The target was a DUF2283 domain-containing protein from Actinomycetes.

Target sequence: MFIEARIPLVCSYDSDADAAYIYLDHPIPAGAAEQLVPFEPEDGMFNLDLNADGHVLGVEIIGARKYLPPALLQAILAQSQDTNE

Starting nanobody, numbered sequentially along the chain: QVQLQESGGGLVQAGGSLRLSCAASGRTDSIRSMGWFRQAPGKEREFVAAVYWLVGSTYNADSVKGRFTISRDNAKNTVSLQMNSLKPEDTAVYYCAATQFDADTGERVYYWGQGTQVTVSS

Backbone model:
């Protein structure tokens, strides 16, 4: 069976590092990210953070201006401005 | 709060070598990686090399592979970047960077050093 759902996720972007982070669990408790699985595209780096049970806690994308769909990056930037007091 | 202190920058002739060092202090217990970025005048900051704590592996940008070697110091939260066969296009401010999760918020955080100038003359 195929199932489709719309689920909000916490995302962040650091413009100095050009790094986005997509949380599958948020907040990530101290020490929970016990494993790392890296992948290195030509001009960036993608990292999966896993807990001790092998669950994916989040995805780091270095090189986000190149590798994220522009609409997603713009949505992250727009929502961070909307939450500013 | 992690503080990063770079050292080892300077002026060198093309084909020469330099060794940069970066020491982390403060709350270093959840550092996940340390590495180097660089920024030349008028350009965006670019990744150079990193070492990852848990896996112990190192990664280098394609532009520096075979010439630069990153290593972790055994006794302390210190990384070094050995830069060989330097070219004028390697001229930049080199920034040490570290990543960790903030224990209070569970957020991934990036820390930056002040930068050290590397100038490669022809």
């Amino acid at each position: 069976m195929f199932i489709e759902a719309r689920i909000p996720l916490v995302c962040s972007y650091d413009s100095d590092a050009d790094a986005a982070y997509i949380y599958l669990d948020h907040p990530i408790p101290a020490g929970a990210a016990e494993q790392l699985v890296p992948f290195e595209p030509e001009d960036g780096m993608f990292n999966l953070d896993l807990n001790a049970d092998g669950h994916v806690l989040g995805v780091e994308i270095i090189g986000a201006r190149k590798y994220l769909p522009p609409a997603l990056l713009q949505a992250i930037l727009a929502q961070s401005q909307d939450t500013n007091e | 709060q992690v503080q990063l202190q770079e050292s080892g920058g300077g002026l060198v002739q093309a084909g020469g070598s330099l060794r940069l060092s970066c020491a982390a202090s403060g709350r270093t217990d959840s550092i996940r990686s340390m590495g180097w970025f660089r920024q030349a005048p008028g350009k965006e900051r670019e990744f150079v090399a990193a070492v990852y704590w848990l896996v112990g592996s190192t990664y280098n940008a394609d532009s520096v592979k075979g010439r630069f070697t990153i290593s972790r110091d055994n006794a302390k939260n210190t990384v070094s970047l050995q830069m060989n066969s330097l070219k004028p296009e390697d001229t930049a401010v080199y920034y040490c960077a570290a990543t960790q999760f903030d224990a209070d918020t569970g957020e991934r955080v990036y820390y930056w050093g002040q930068g050290t100038q590397v100038t490669v003359s022809s």

All structures and binding effects here were computed from modelled interfaces, not measured.

The first step, Y52W in the binder's CDR2, was predicted to weaken binding sharply. Tyr52 had packed against the target's Leu36, Met45 and Asn47 and hydrogen-bonded to Asn47. With tryptophan, no reliable pose emerged, perhaps because the larger ring did not fit. The starting design remained the reference, the best design so far.

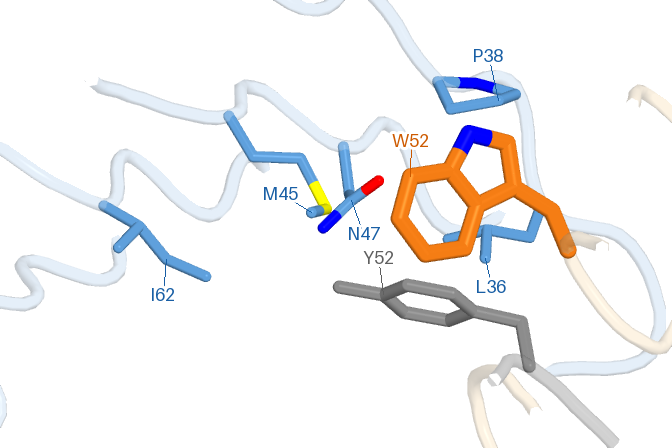
Y52W near target Leu36, Met45 and Asn47, with the old side chain gray, the new one orange and target residues blue. Only one of the repeated predictions is pictured each time, with dashes for its possible hydrogen bonds; a bond that most other predictions lack is treated as absent in the text.

With G106R in CDR3, computed binding went down. Gly106 had formed a backbone hydrogen bond with target Ile28, whereas arginine found no lasting partner, and the binder's Arg108 lost its salt bridge to target Asp49. The loop may depend on glycine's flexibility.

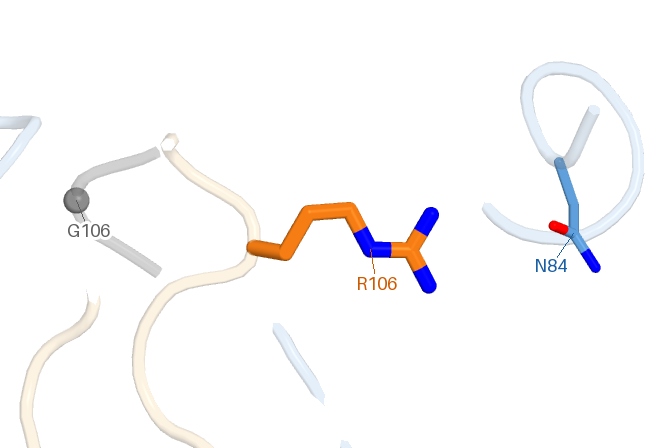
G106R with target Asn84, the old binder overlaid on the new pose.

Next door, E107W increased predicted affinity. Glu107 had hydrogen-bonded to the target's His26, while tryptophan lay across Val10, Ser12, Tyr23 and His26. Covering this partly hydrophobic patch probably outweighed losing that bond and the one from binder Gly106. Elsewhere, binder Tyr52 gained a hydrogen bond to target Glu60. This design became the reference.

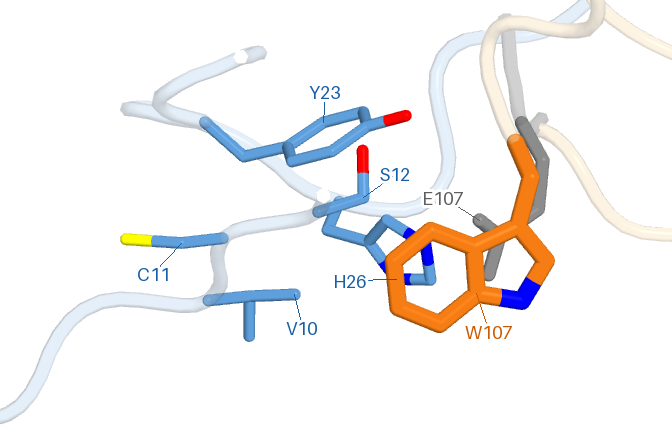
E107W beside target Val10, Ser12, Tyr23 and His26.

The CDR2 mutation V55W was predicted to be deleterious. Valine had rested against target Leu36, but tryptophan made no consistent contact, and the binder's Arg32 lost its bonds to target Ala33 and Asp49. The extra bulk seemed to disturb its surroundings without finding a surface to cover.

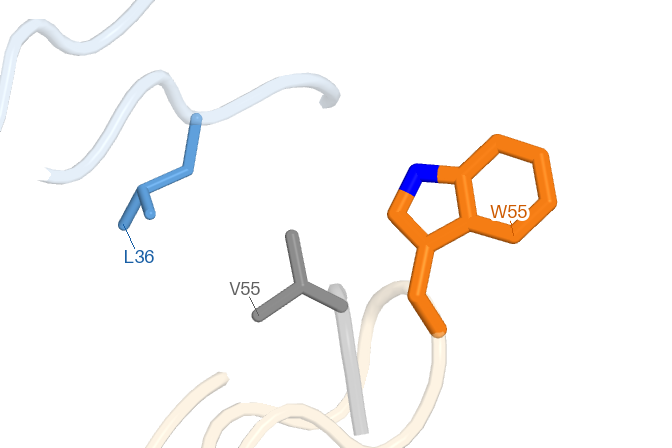
V55W and target Leu36.

Computed binding fell with F101I in CDR3. The phenylalanine had packed against the target's Tyr21, Ile28 and Asp49, of which isoleucine reached only Ile28. A shorter, branched side chain apparently could not span the same site.

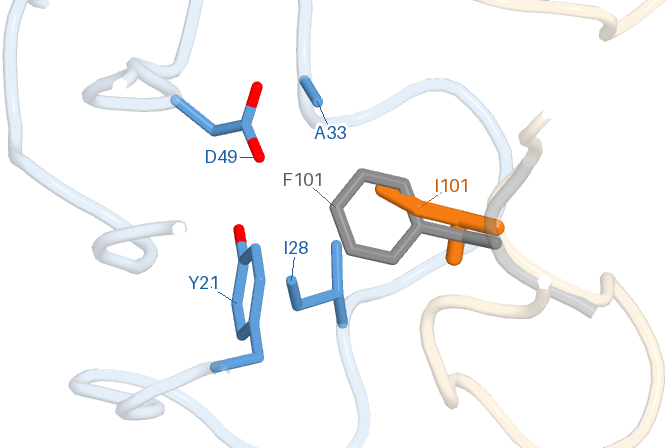
F101I among target Tyr21, Ile28, Ala33 and Asp49.

Back in CDR2, Y59L lowered predicted affinity. Tyr59 had touched target Pro38, Glu40 and Met45, and leucine gave up Pro38. The binder also lost Tyr52's hydrogen bond to target Glu60 and Val55's contact with target Leu36, so the cost may have come from a wider shift in the loop.

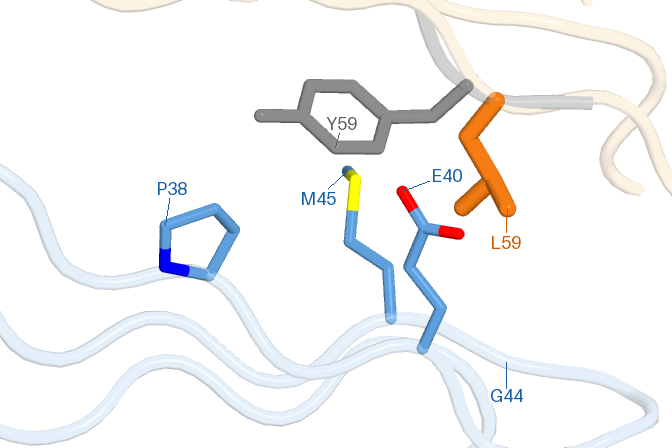
Y59L near target Pro38, Glu40 and Met45.

F101Y was predicted to weaken binding. Tyrosine kept the packing against target Tyr21 and Ile28, and its hydroxyl added hydrogen bonds to Tyr21 and Asp49. Those bonds may not have repaid the cost of stripping water from the polar groups.

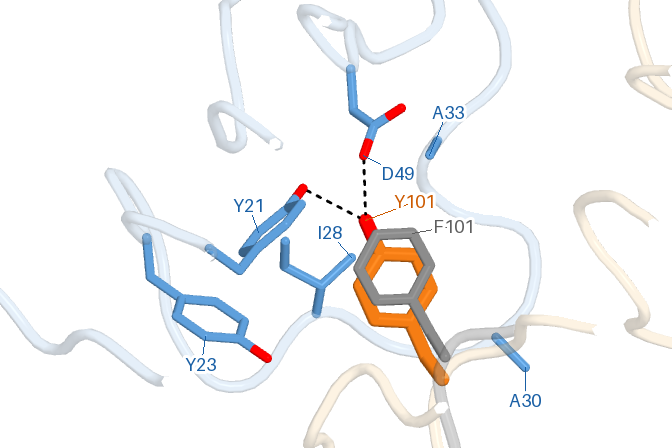
F101Y with target Tyr21, Ile28 and Asp49.

At the next step, Y52L, computed binding went up. Leucine surrendered tyrosine's contacts with target Leu36, Asn47 and Glu60, hydrogen bonds included, and settled against Pro38 and Met45. The binder's framework Phe47 also came to rest on target Gly44 and Met45. A smaller hydrophobic side chain plausibly let the surfaces fit more closely. The reference now carried E107W and Y52L.

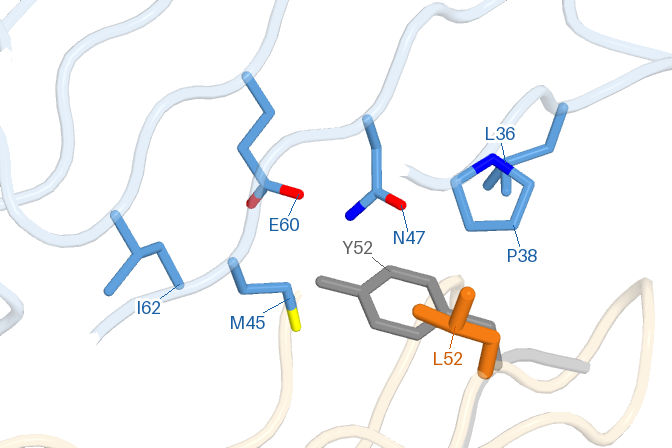
Y52L amid target Leu36, Pro38, Met45, Asn47 and Glu60.

Y59F was predicted to be about neutral, and the reference stayed as it was. In that design, Tyr59 hydrogen-bonded to target Asn47 and the backbone of Phe39 and Phe46. Phenylalanine lost those bonds and the packing on Phe39 but still touched Pro38, Glu40 and Met45, suggesting that the hydroxyl contributed little overall.

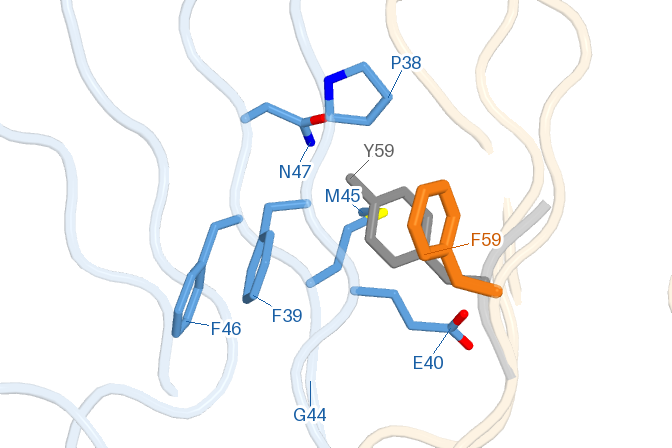
Y59F alongside target Pro38, Phe39, Glu40, Met45, Phe46 and Asn47.

F101I, tried on the updated reference, cut predicted affinity steeply. Isoleucine again held target Ile28 while letting go of Tyr21 and Asp49. Binder Gly106 regained its backbone bond to Ile28, but this evidently could not replace the ring.

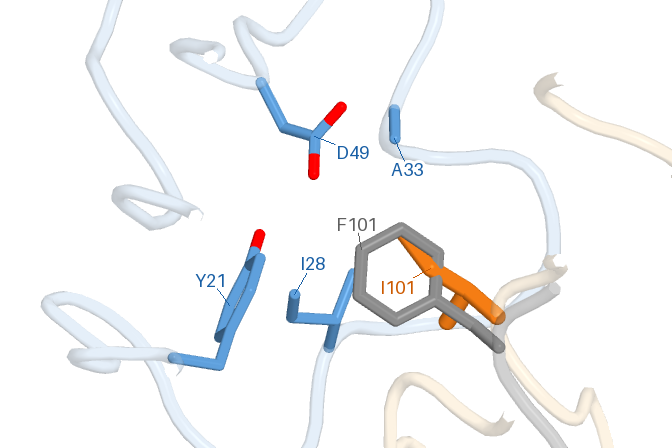
F101I with target Tyr21, Ile28, Ala33 and Asp49.

In CDR3, R108V sent computed binding down. Valine preserved the packing on target Tyr21 and the backbone hydrogen bond to Tyr23, but could not reproduce arginine's salt bridges to Asp49 and Glu60. The binder's Arg32 picked up Glu60 while losing target Ala33. This acidic patch appeared to need the positive charge at 108.

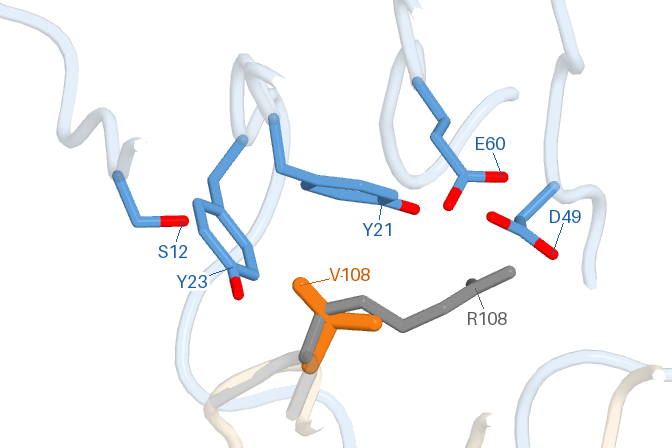
R108V near target Tyr21, Tyr23, Asp49 and Glu60.

L52W was predicted to be deleterious. Tryptophan touched target Leu36, Met45 and Asn47, much as the original tyrosine had, and dropped leucine's contact with Pro38. Binder Phe47 and Leu54 lost target Gly44 and Gln35, respectively, consistent with a bulky ring nudging its neighbours out of place.

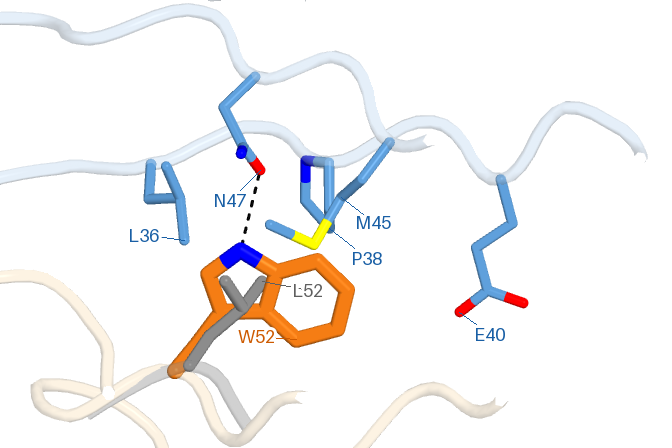
L52W beside target Leu36, Pro38, Met45 and Asn47.

Repeating F101Y, now alongside Leu52, brought a large decrease in predicted affinity. The hydroxyl again bonded to target Tyr21 and Asp49, yet the binder's framework residues Phe37 and Phe47 lost their packing on target Ile62, Gly44 and Met45. Satisfying the hydroxyl may have shifted the whole nanobody.

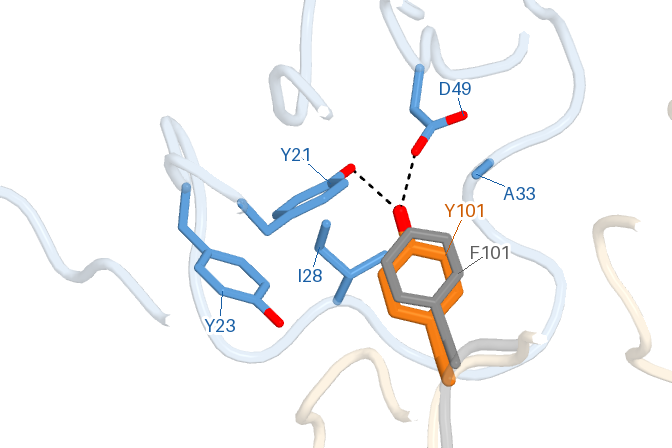
F101Y among target Tyr21, Ile28, Ala33 and Asp49.

Y59I was predicted to strengthen binding and was carried into the reference. Isoleucine retained target Glu40 and Met45 but shed Pro38, Phe39 and tyrosine's hydrogen bonds, while binder Arg45 gained packing on target Asp16. These contacts do not explain the gain, since leucine had touched the same residues and fared worse. Isoleucine's branching near the backbone might matter, as might having Leu52 nearby in place of tyrosine.

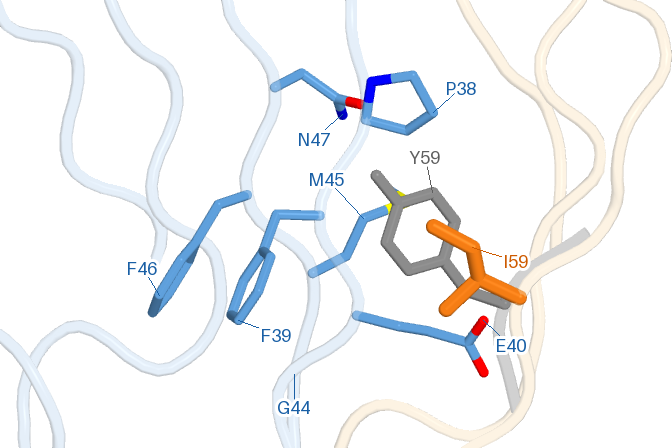
Y59I with target Pro38, Phe39, Glu40 and Met45.

With the reversion L52Y, computed binding dropped sharply. Tyrosine added target Leu36, Asn47 and a hydrogen bond to the Phe46 backbone to leucine's contacts, while binder Phe47 lost target Ile62. Despite touching more, an aromatic ring again seemed to fit less well than leucine.

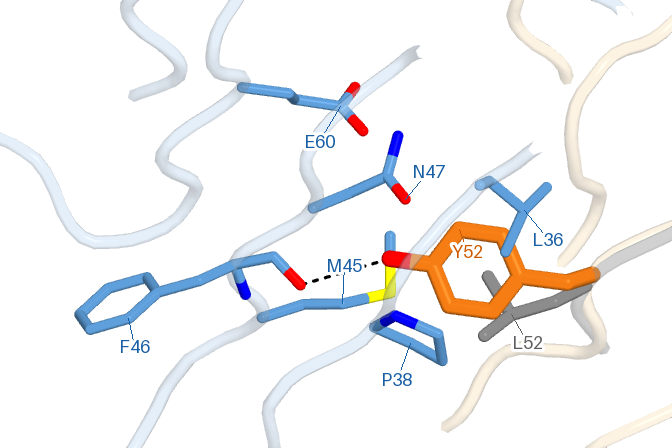
L52Y near target Leu36, Pro38, Met45, Phe46 and Asn47.

F101R was predicted to be strongly deleterious. Arginine might in principle have paired with target Asp49, but the complex could no longer be modelled with confidence. A flexible, charged side chain was probably a poor substitute for a ring against target Tyr21 and Ile28.

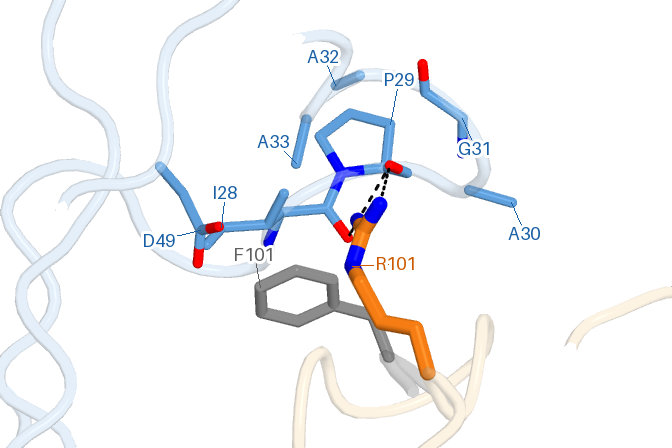
F101R with target Ile28, Ala33 and Asp49.

Predicted affinity decreased greatly with T105I in CDR3. Threonine had only grazed the target's His26 and Pro27, and isoleucine made no stable contact. So small a change in contacts leaves the large loss unexplained, though threonine may help shape the loop.

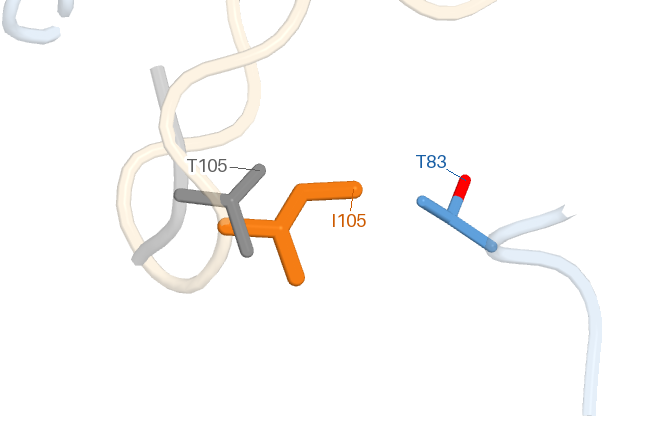
T105I and target Thr83.

F101L was predicted to weaken binding substantially. Like isoleucine, leucine kept target Ile28 and lost Tyr21 and Asp49. Hydrophobicity alone appeared insufficient without the reach of a flat ring.

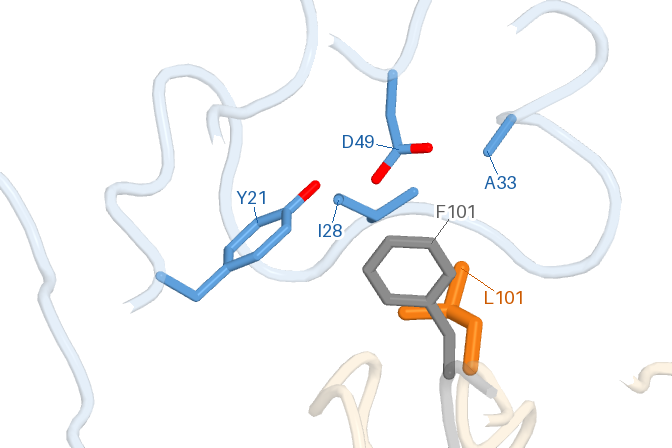
F101L beside target Tyr21, Ile28, Ala33 and Asp49.

Computed binding went down with R108F. Phenylalanine kept the contact with target Tyr21 and the backbone bond to Tyr23, and it packed against Glu60, but arginine's salt bridges were gone. As with valine, binder Arg32 took up Glu60 at the expense of target Ala33, again pointing to charge as the missing ingredient.

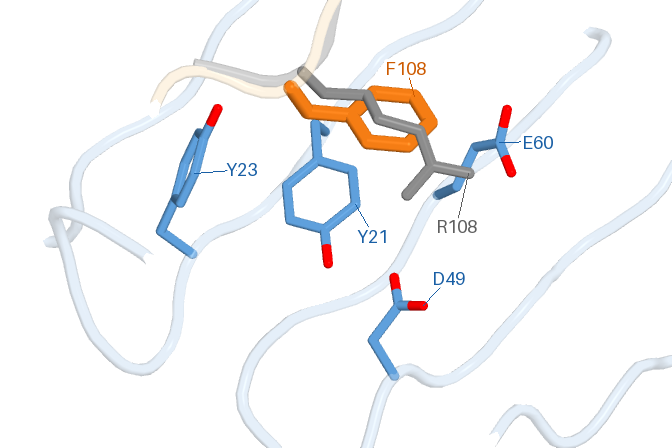
R108F amid target Tyr21, Tyr23, Asp49 and Glu60.

The best design combined Y52L, Y59I and E107W. It had a confidently modelled interface and was predicted to bind far better than the starting nanobody.

Final sequence: QVQLQESGGGLVQAGGSLRLSCAASGRTDSIRSMGWFRQAPGKEREFVAAVLWLVGSTINADSVKGRFTISRDNAKNTVSLQMNSLKPEDTAVYYCAATQFDADTGWRVYYWGQGTQVTVSS

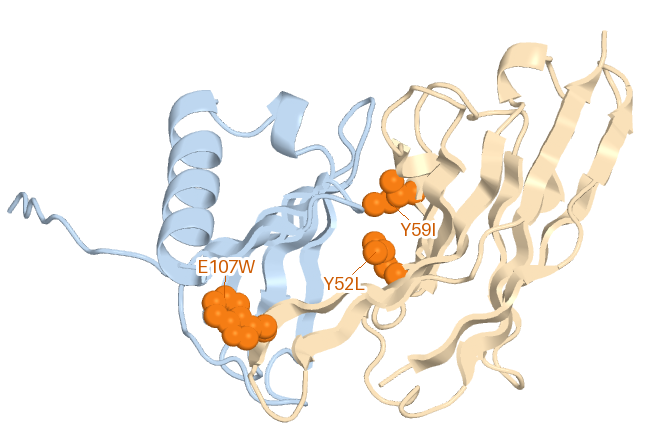
The final complex, with the target pale blue, the binder pale orange and the mutated side chains as orange spheres.

For this target, the predictions favor a CDR3 with tryptophan at 107 covering target Val10, Ser12, Tyr23 and His26, phenylalanine at 101 against Tyr21 and Ile28, and arginine at 108 pairing with Asp49 and Glu60. In CDR2, they favor compact hydrophobic side chains around target Met45: leucine at 52 and, alongside it, isoleucine at 59. The binder's Arg32, Tyr110 and framework residues Phe37, Glu44, Phe47 and Trp112 also supported the modelled interface, although none was varied.

The predictions argue against aromatic rings at binder position 52, tryptophan at 55, arginine at 106 and isoleucine at 105, as well as removing the charge at 108 or making 101 aliphatic or more polar. At 52, 59 and 101, they favored side chains that made no hydrogen bonds to the target over tyrosines that did.